# Mutating a minibinder against Planctomycetia dihydrofolate reductase

The binder covers a hydrophobic cleft in dihydrofolate reductase from Planctomycetia, with beta strands for a floor and loops and helices around the rim. The binder has 69 residues and lays its first helix in this cleft, while its other two helices touch the edges.

Target sequence: MTKVVLFIATSLDGYIASSDGTVDWLFHDADYGYTEFMASVSAVVMGRKTWEQAKTFEAVPFAGKKVFVLSRSPVSTADERIRFVQGEAPKILDQIRAEATKGIWLVGGGDVIQQFIAHDLIDEYRLFVHPIILGSGLPLFLTQASMITLSFASSTAFASGLVELRYEKRK

Starting binder: SDDEVIYLSAPVLFFYYAFVNMLIKKAKKGSKEEKEKLLKYLKREYKKFRKNKPLARALKDFIAKVKSL

Structure prediction before any mutation:
Amino acid sequence: MTKVVLFIATSLDGYIASSDGTVDWLFHDADYGYTEFMASVSAVVMGRKTWEQAKTFEAVPFAGKKVFVLSRSPVSTADERIRFVQGEAPKILDQIRAEATKGIWLVGGGDVIQQFIAHDLIDEYRLFVHPIILGSGLPLFLTQASMITLSFASSTAFASGLVELRYEKRK
Amino acid sequence: SDDEVIYLSAPVLFFYYAFVNMLIKKAKKGSKEEKEKLLKYLKREYKKFRKNKPLARALKDFIAKVKSL
């Protein structure tokens, strides 16, 4: 079964953006394993707001992947690789797995991540923790109904001070 | 303001930066024409995002990297 991987950057205190929308704290000095990760996935899934941000770039970082966007309303697009999907996360994941030949990148944002967590749908957590305490902002993890226990897989420290933490779904 | 396109969160922007670093590594081993193509692309992105200060700064750094190849 294809693995769902949360592959995402965060502050030390668990935010994905400052409360004022600034992201000047993000490192831009290296590829941080992006090249190898992209070779390991065939599909990406994200919320509508995250897609709207990504499409502002001329070249998106999802080249050659099937893109699934959670949206309450269908949206017409000429790009066959982009699918707007509706419904509960388990049903959406079934649709993605029908077309994914490799891993599935869960891009974000917080609402989509929360839906996948609520249904225990994330197989691996790869968190790129910046050495910064933001104090407030858009949370990586929203309020959950219950505690989620994970298994440690590995960690990698970079010279920049950034740390990648890898956790897996507990069996 | 109705400028929702200026709201770039860590999930998108960090990996956009990682993607550009990958392109720079490829261009370093590529032809002069490939380097010029990447430079033109980065300059178009810089012009588009000039008012987004963090992104504009990162794009200037990338442009300088490509010019030094």
């Amino acid at each position: 079964m294809t693995k769902v991987v949360l592959f995402i950057a965060t502050s030390l205190d668990g935010y994905i953006a400052s409360s004022d929308g600034t992201v000047d704290w993000l490192f831009h000095d290296a590829d941080y394993g992006y090249t190898e990760f992209m070779a390991s996935v065939s599909a990406v899934v994200m919320g509508r707001k995250t897609w709207e941000q990504a499409k502002t770039f001329e070249a998106v970082p999802f080249a050659g992947k099937k893109v699934f966007v959670l949206s309450r309303s269908p949206v017409s697009t000429a790009d066959e690789r982009i699918r707007f999907v509706q419904g509960e996360a388990p049903k959406i994941l079934d649709q993605i797995r029908a077309e994914a030949t490799k891993g599935i990148w869960l891009v974000g944002g917080g609402d989509v991540i929360q839906q996948f967590i609520a249904h225990d749908l994330i197989d691996e957590y790869r968190l790129f923790v910046h050495p910064i305490i933001l104090g407030s902002g858009l949370p990586l993890f929203l309020t959950q109904a219950s505690m989620i226990t994970l298994s440690f897989a590995s960690s990698t420290a970079f010279a920049s001070g950034l740390v990648e933490l890898r956790y897996e779904k507990r069996k | 303001s109705d400028d929702e396109v200026i709201y770039l969160s860590a999930p998108v922007l960090f990996f956009y930066y990682a993607f550009v670093n990958m392109l720079i590594k490829k261009a370093k081993k590529g032809s002069k024409e490939e380097k010029e193509k990447l430079l033109k692309y980065l300059k178009r992105e810089y012009k588009k995002f000039r008012k987004n200060k963090p992104l504009a700064r990162a794009l200037k750094d990338f442009i300088a990297k490509v010019k030094s190849l």

All structures and binding outcomes here are computer predictions, with nothing measured. Each design is built on and compared with the best design so far, and its mutations are dropped unless it takes over that role.

## M22N+R44N

When M22N+R44N is applied, predicted binding weakens. Binder position 22, in helix 1, trades packing against target Y34 for a hydrogen bond to T35. In helix 2, neutral N44 cannot keep arginine's salt bridge to target E58. Binder F15 also loses part of its grip on the floor, so there are several possible causes.

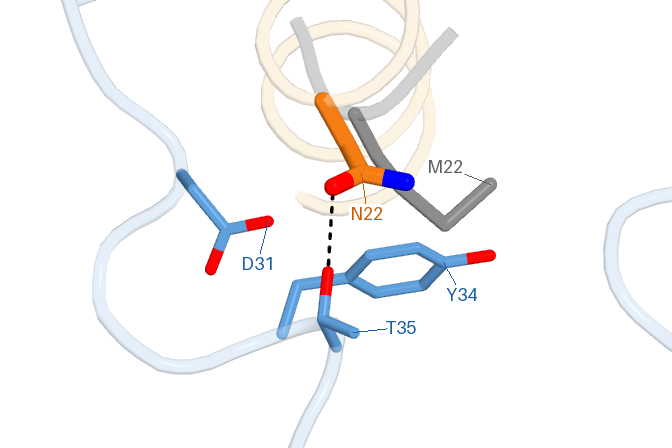
M22N near target D31, Y34 and T35, with the old side chain gray, the new one orange and the target's residues blue. Here and below, any dashes link polar atoms that lie close in one sampled model; a bond that most other predictions lack is treated as absent in the text.

## F14M+E45R

The binder receives F14M+E45R, and the predicted outcome is a decline. Binder F14 fills a pocket formed by target A9, L26, Y32, F128, H130 and L162, whereas the slimmer methionine reaches only F7, I8 and A9. R45 removes a like-charge pairing with target E58 and hydrogen bonds to the T56 backbone. That sounds helpful, so I suspect the lost ring.

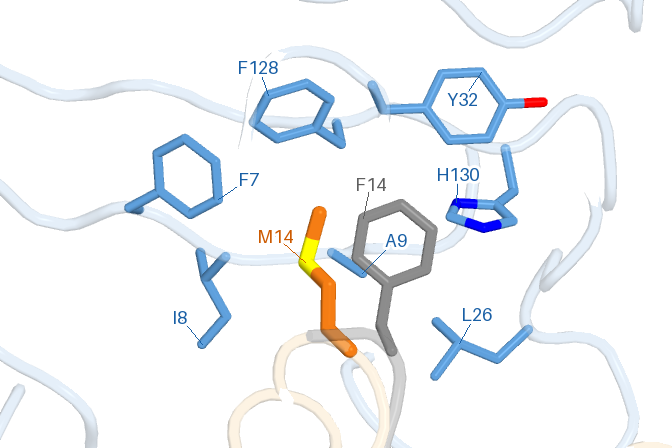
F14M with target F7, I8, A9, L26, Y32, F128 and H130.

## V5L+N21D

For V5L+N21D, the computed verdict is unfavorable. Binder position 5 has no steady contact either way. Binder N21 hydrogen bonds to the backbone of target H28 and A30, but D21 merely rests against A30. Aspartate lacks the amide's hydrogen bond donor and brings negative charge to an acidic loop, which probably explains the loss.

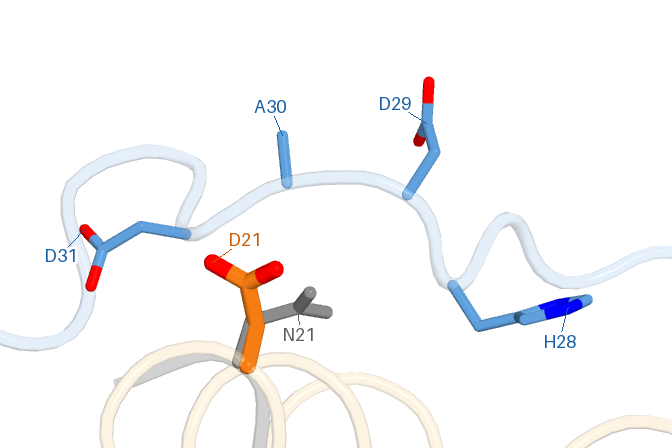
N21D beside target H28, D29, A30 and D31.

## F15K+N21R

Under F15K+N21R, predicted affinity drops sharply. No reliable bound arrangement emerges, so only the old contacts can guide us. Binder F15 sits among target F7, I8, Y34, W105 and F128, where burying a lysine should be costly. Arginine also replaces the compact amide at binder position 21, and either change could be responsible.

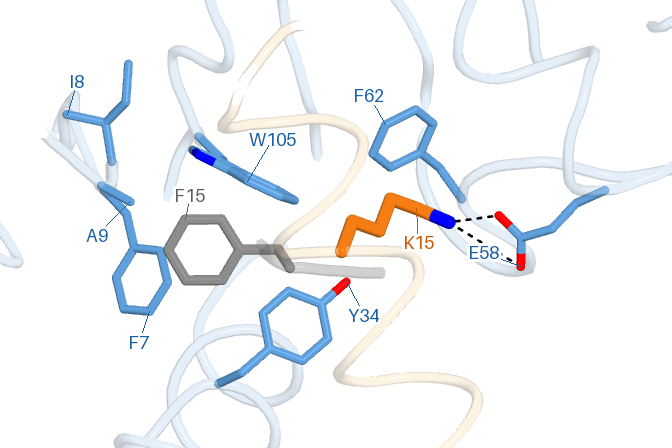
F15K with target F7, I8, A9, Y34, E58, F62 and W105.

## L13F+N21G

With L13F+N21G applied, binding is expected to weaken greatly. Again the binder's placement is uncertain. Binder L13 lies against target V23 and L26, where a ring may be too bulky. Glycine at 21 has no side chain to bond with the target loop and could also loosen helix 1.

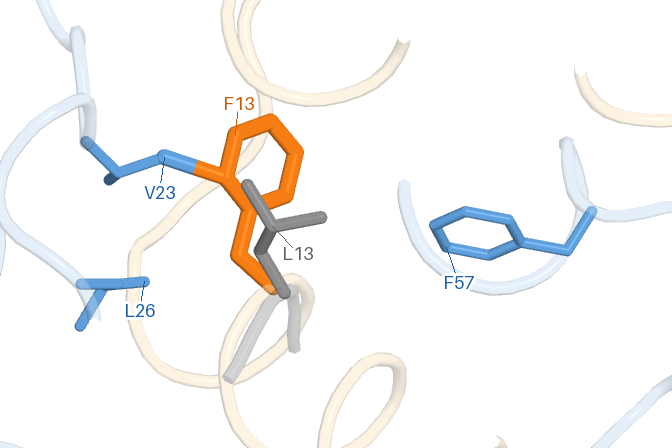
L13F near target V23, L26 and F57.

## L8F+F15M

The next change is L8F+F15M, and the predicted result is an improvement. Binder F8, in the loop before helix 1, covers target Q53 and F57 just as leucine does. M15 keeps target W105 but leaves F7, I8, Y34 and F128 for P61 and F62. A broader face at 8 or a flexible hydrophobe at 15 could help, though neither is tested alone. This becomes the best design so far, and both mutations carry forward.

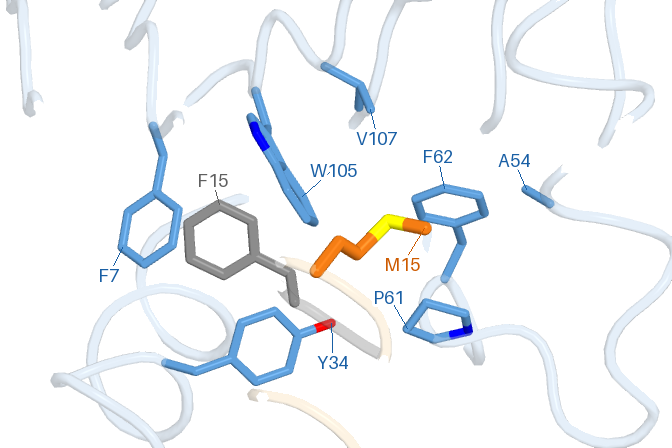
F15M among target F7, Y34, A54, P61, F62, W105 and V107.

## K48Y+D61E

Looking at K48Y+D61E, the predicted effect on binding is unfavorable. Binder K48 donates a hydrogen bond to the backbone of target T56, which tyrosine only grazes. In helix 3, E61 preserves aspartate's hydrogen bond to target H28 and adds some packing. The lysine therefore looks like the likelier loss.

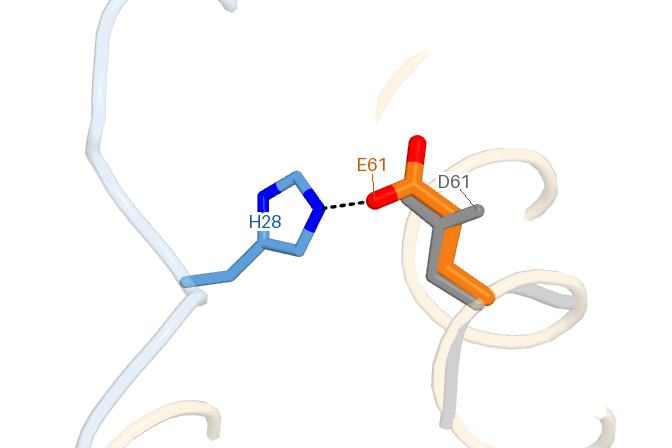
D61E beside target H28.

## Y17R+K48R

Under Y17R+K48R, computed affinity falls steeply. Binder R17 still lies against target L26 and H28, as tyrosine does, and adds a hydrogen bond to the L26 backbone. R48 keeps the bond to target T56. These contacts don't explain the drop, although replacing a ring with a charge beside a leucine may be costly.

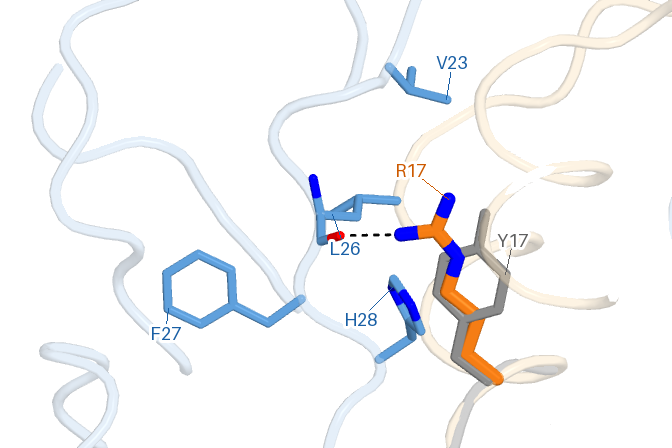
Y17R with target V23, L26, F27 and H28.

## F14Y+R44I

When F14Y+R44I goes in, the modelled interaction weakens. Binder Y14 stays in the pocket but loses target Y32 and L162, perhaps because its hydroxyl fits poorly. I44 touches target E58 without pairing with its charge, and binder K48 takes up the salt bridge. Both substitutions at 44 have now accompanied a decline, though neither comes alone.

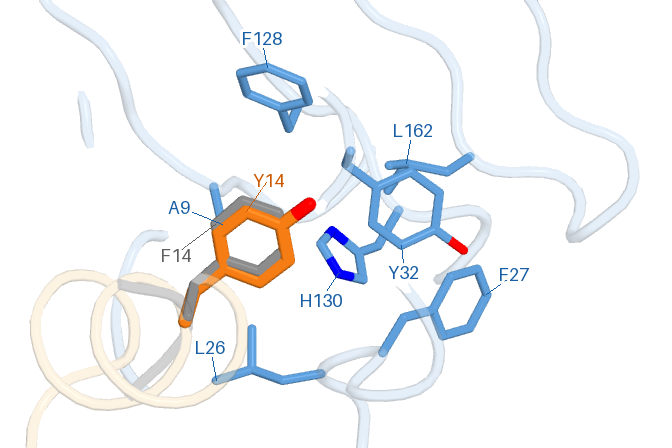
F14Y with target A9, L26, F27, Y32, F128, H130 and L162.

## K25Y+A58T

The binder is given K25Y+A58T, and predicted binding declines sharply. Binder K25 forms a salt bridge with target D31 in the best design so far, while Y25 finds no steady partner. T58 touches target H28 as alanine does, but its branched side chain is less suited to a helix. Neighboring contacts shift too, and the size of the loss has no clear explanation.

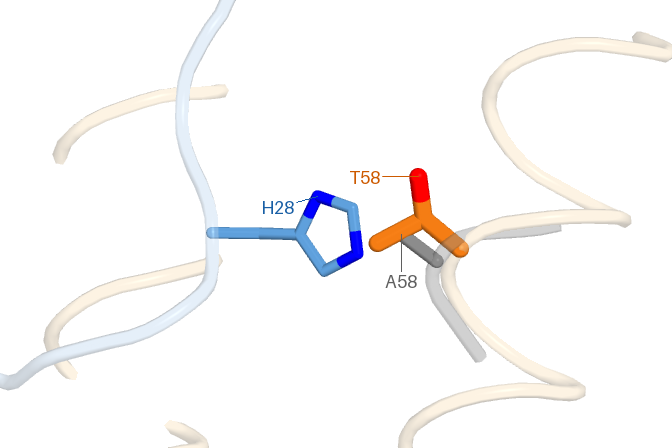
A58T next to target H28.

## Y16L+Y17S

For Y16L+Y17S, the computed verdict is strongly unfavorable. The complex has no dependable predicted arrangement. Binder Y16 normally leans on target F57, and Y17 on L26 and H28. Leucine remains hydrophobic, but serine is probably too small to cover the loop. Both designs that remove the ring at 17 fare badly.

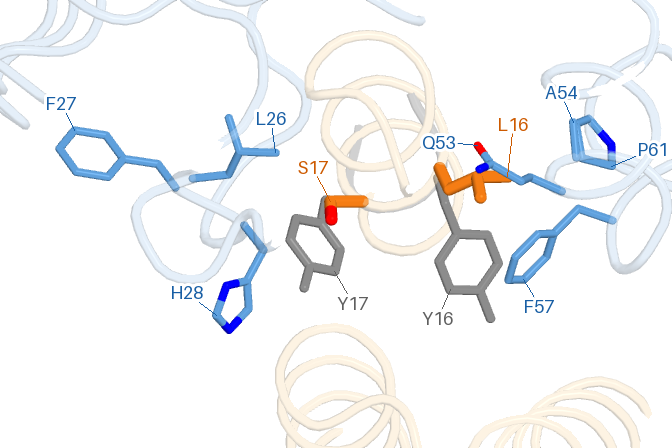
Y17S and Y16L with target L26, F27, H28, Q53, A54, F57 and P61.

## F14W+A18G

Under F14W+A18G, predicted affinity goes up. Binder W14 gives up target L26, keeps the rest of the pocket and extends to F7 and I8. One helical turn away, G18 only skims target D31 and Y34, which alanine packs against, and binder K25 loses its salt bridge. The larger ring plausibly fills the floor better, perhaps with glycine making room, but their effects can't be separated. Both carry forward in the new best design so far.

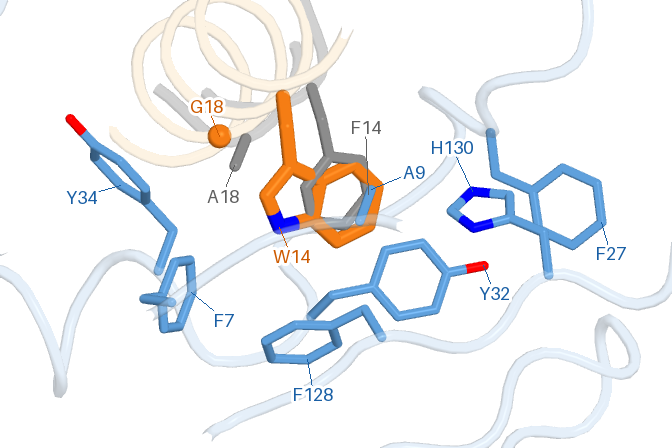
F14W and A18G with target F7, A9, F27, Y32, Y34, F128 and H130.

## E4L+M22Q

With E4L+M22Q applied, binding should stay about the same. Binder position 4 makes no lasting contact before or after. Q22 loses methionine's contact with target T35 but still packs on Y34. The shorter asparagine tried earlier does not keep that packing, so reach may matter more here than hydrophobicity.

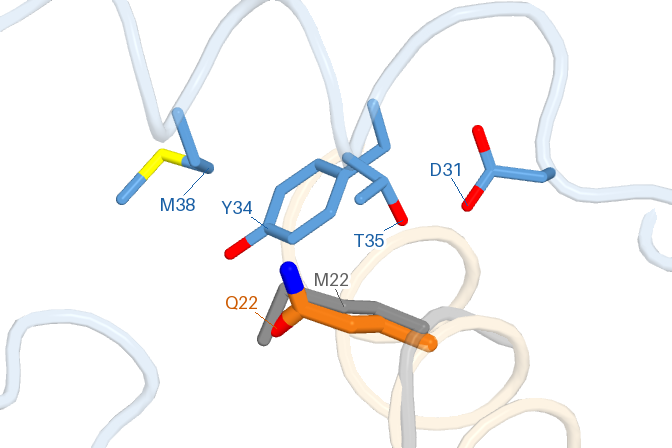
M22Q near target D31, Y34, T35 and M38.

## A10G+K35R

The change here is A10G+K35R, and predicted binding is essentially unchanged. Binder A10 packs against target I16, W25 and L26 and makes a backbone-to-backbone hydrogen bond with I16. Glycine only brushes this patch, which suggests that those contacts are dispensable. Binder position 35 has no steady target partner with either residue.

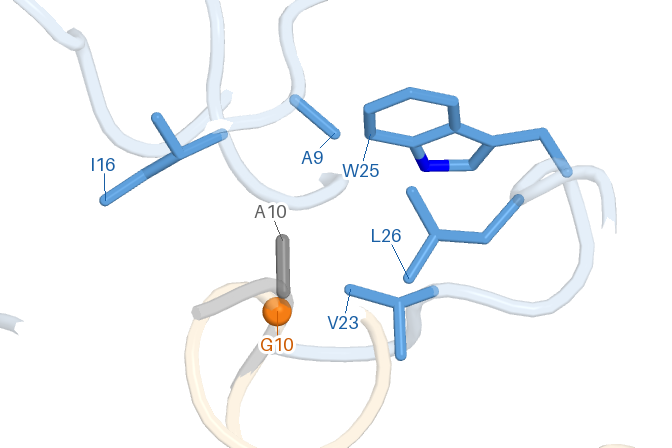
A10G with target A9, I16, V23, W25 and L26.

## M22Q+E45V

Looking at M22Q+E45V, the computed verdict is neutral. Binder Q22 again retains target Y34. V45 removes the negative charge near target E58 and only just reaches F57, while binder K48 gains a salt bridge to E58. Relieving the apparent repulsion brings no net benefit in this pairing.

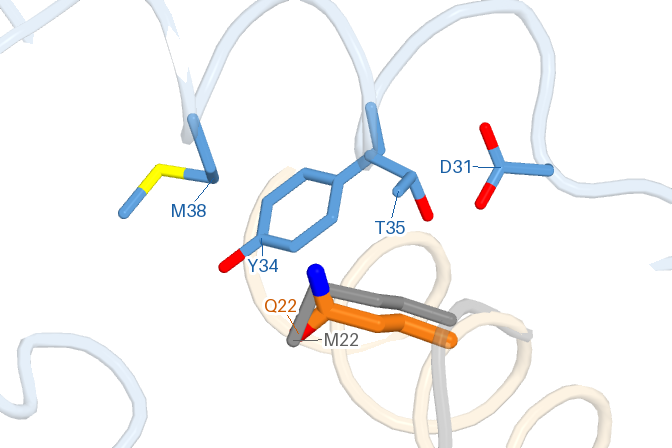
M22Q with target D31, Y34, T35 and M38.

## A10F+Y41A

Under A10F+Y41A, expected affinity goes down. Binder F10 reaches toward target I8, G109 and I113 and loses the backbone bond to I16, while neighboring binder P11 loses I8 and I16. In helix 2, A41 gives up most of tyrosine's packing on target E58 and A59. Either the rigid bulk at 10 or the missing ring at 41 could account for the result.

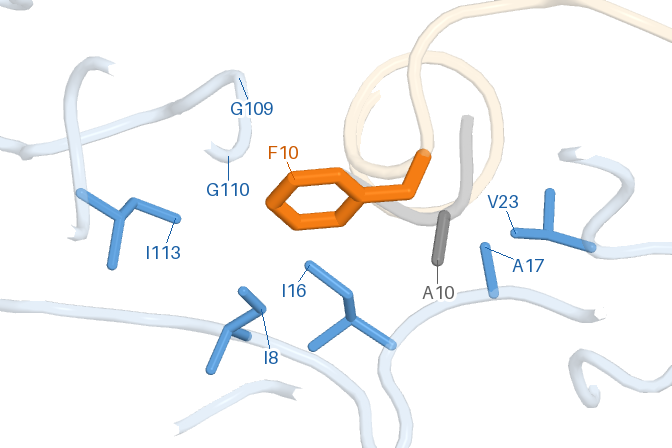
A10F among target I8, I16, A17, V23, G109, G110 and I113.

## F8Y+Y16L

When F8Y+Y16L is introduced, predicted binding remains much as it is. Binder Y8 keeps target Q53 and F57 and adds a hydrogen bond to T56. L16 still packs on target F57. Since leucine is tolerated here, Y17S becomes the stronger suspect in the earlier Y16L+Y17S design.

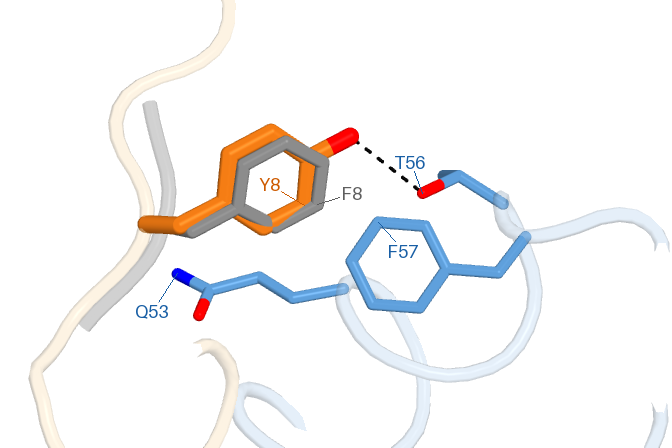
F8Y with target Q53, T56 and F57.

## A10Q+F19L

The binder takes A10Q+F19L, and the predicted outcome is no real change. Binder Q10 hydrogen bonds to the backbone of target A9 and I16, while L19 keeps target Y34 and A59 but loses P61. Binder P11 loses the same contacts as with A10F, so that shift alone probably doesn't explain the earlier decline.

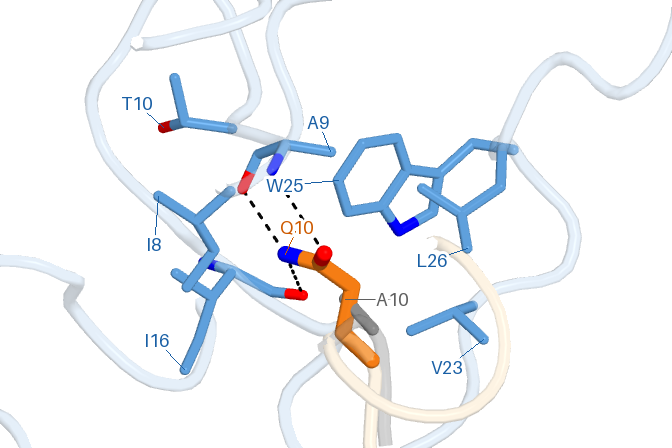
A10Q with target I8, A9, T10, I16, V23, W25 and L26.

## The resulting binder

The best design overall is L8F+F14W+F15M+A18G. It is predicted to bind better than the starting binder, and its interface is modelled with confidence.

Final sequence: SDDEVIYFSAPVLWMYYGFVNMLIKKAKKGSKEEKEKLLKYLKREYKKFRKNKPLARALKDFIAKVKSL

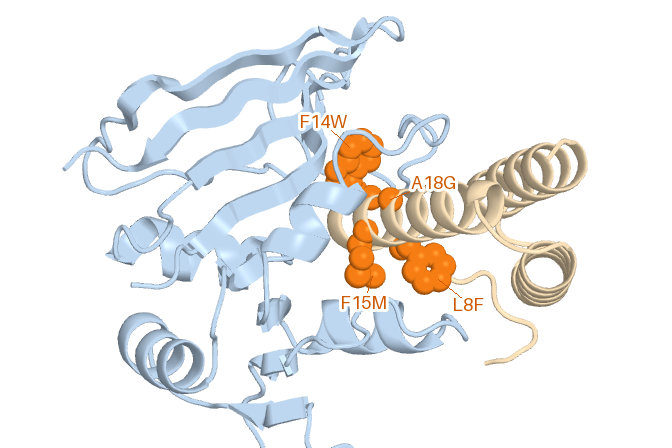
The whole final complex, with the target pale blue, the binder pale orange and side chains that differ from the start as orange spheres.

## What this target wants

The predictions favor a hydrophobic helix in the cleft, with polar anchors at the rim. Because mutations come in pairs, each individual preference is an inference.

On the floor, they favor a large aromatic at binder position 14, best seen as tryptophan paired with G18, against target F7, Y32 and F128. Binder position 15 suits an uncharged hydrophobe such as methionine beside target W105. Target F57 is well covered by an aromatic at binder position 8 and tyrosine or leucine at 16.

At the rim, the predictions favor keeping binder L13, Y17 and N21 along the target loop from V23 to D31, with A58 beside target H28. On the other side, they favor binder Y41, R44 and K48 against target T56 to A59. There is more latitude for glycine or glutamine at binder position 10, leucine at 19 and glutamine at 22.

The changes to avoid are charge at binder position 15, methionine or tyrosine at 14, loss of the ring at 17 and replacement of the amide at 21. Phenylalanine at 10 or 13 and the K25Y+A58T pair also look risky. An added hydrogen bond is not enough to justify a mutation, since several designs gain one with no predicted benefit.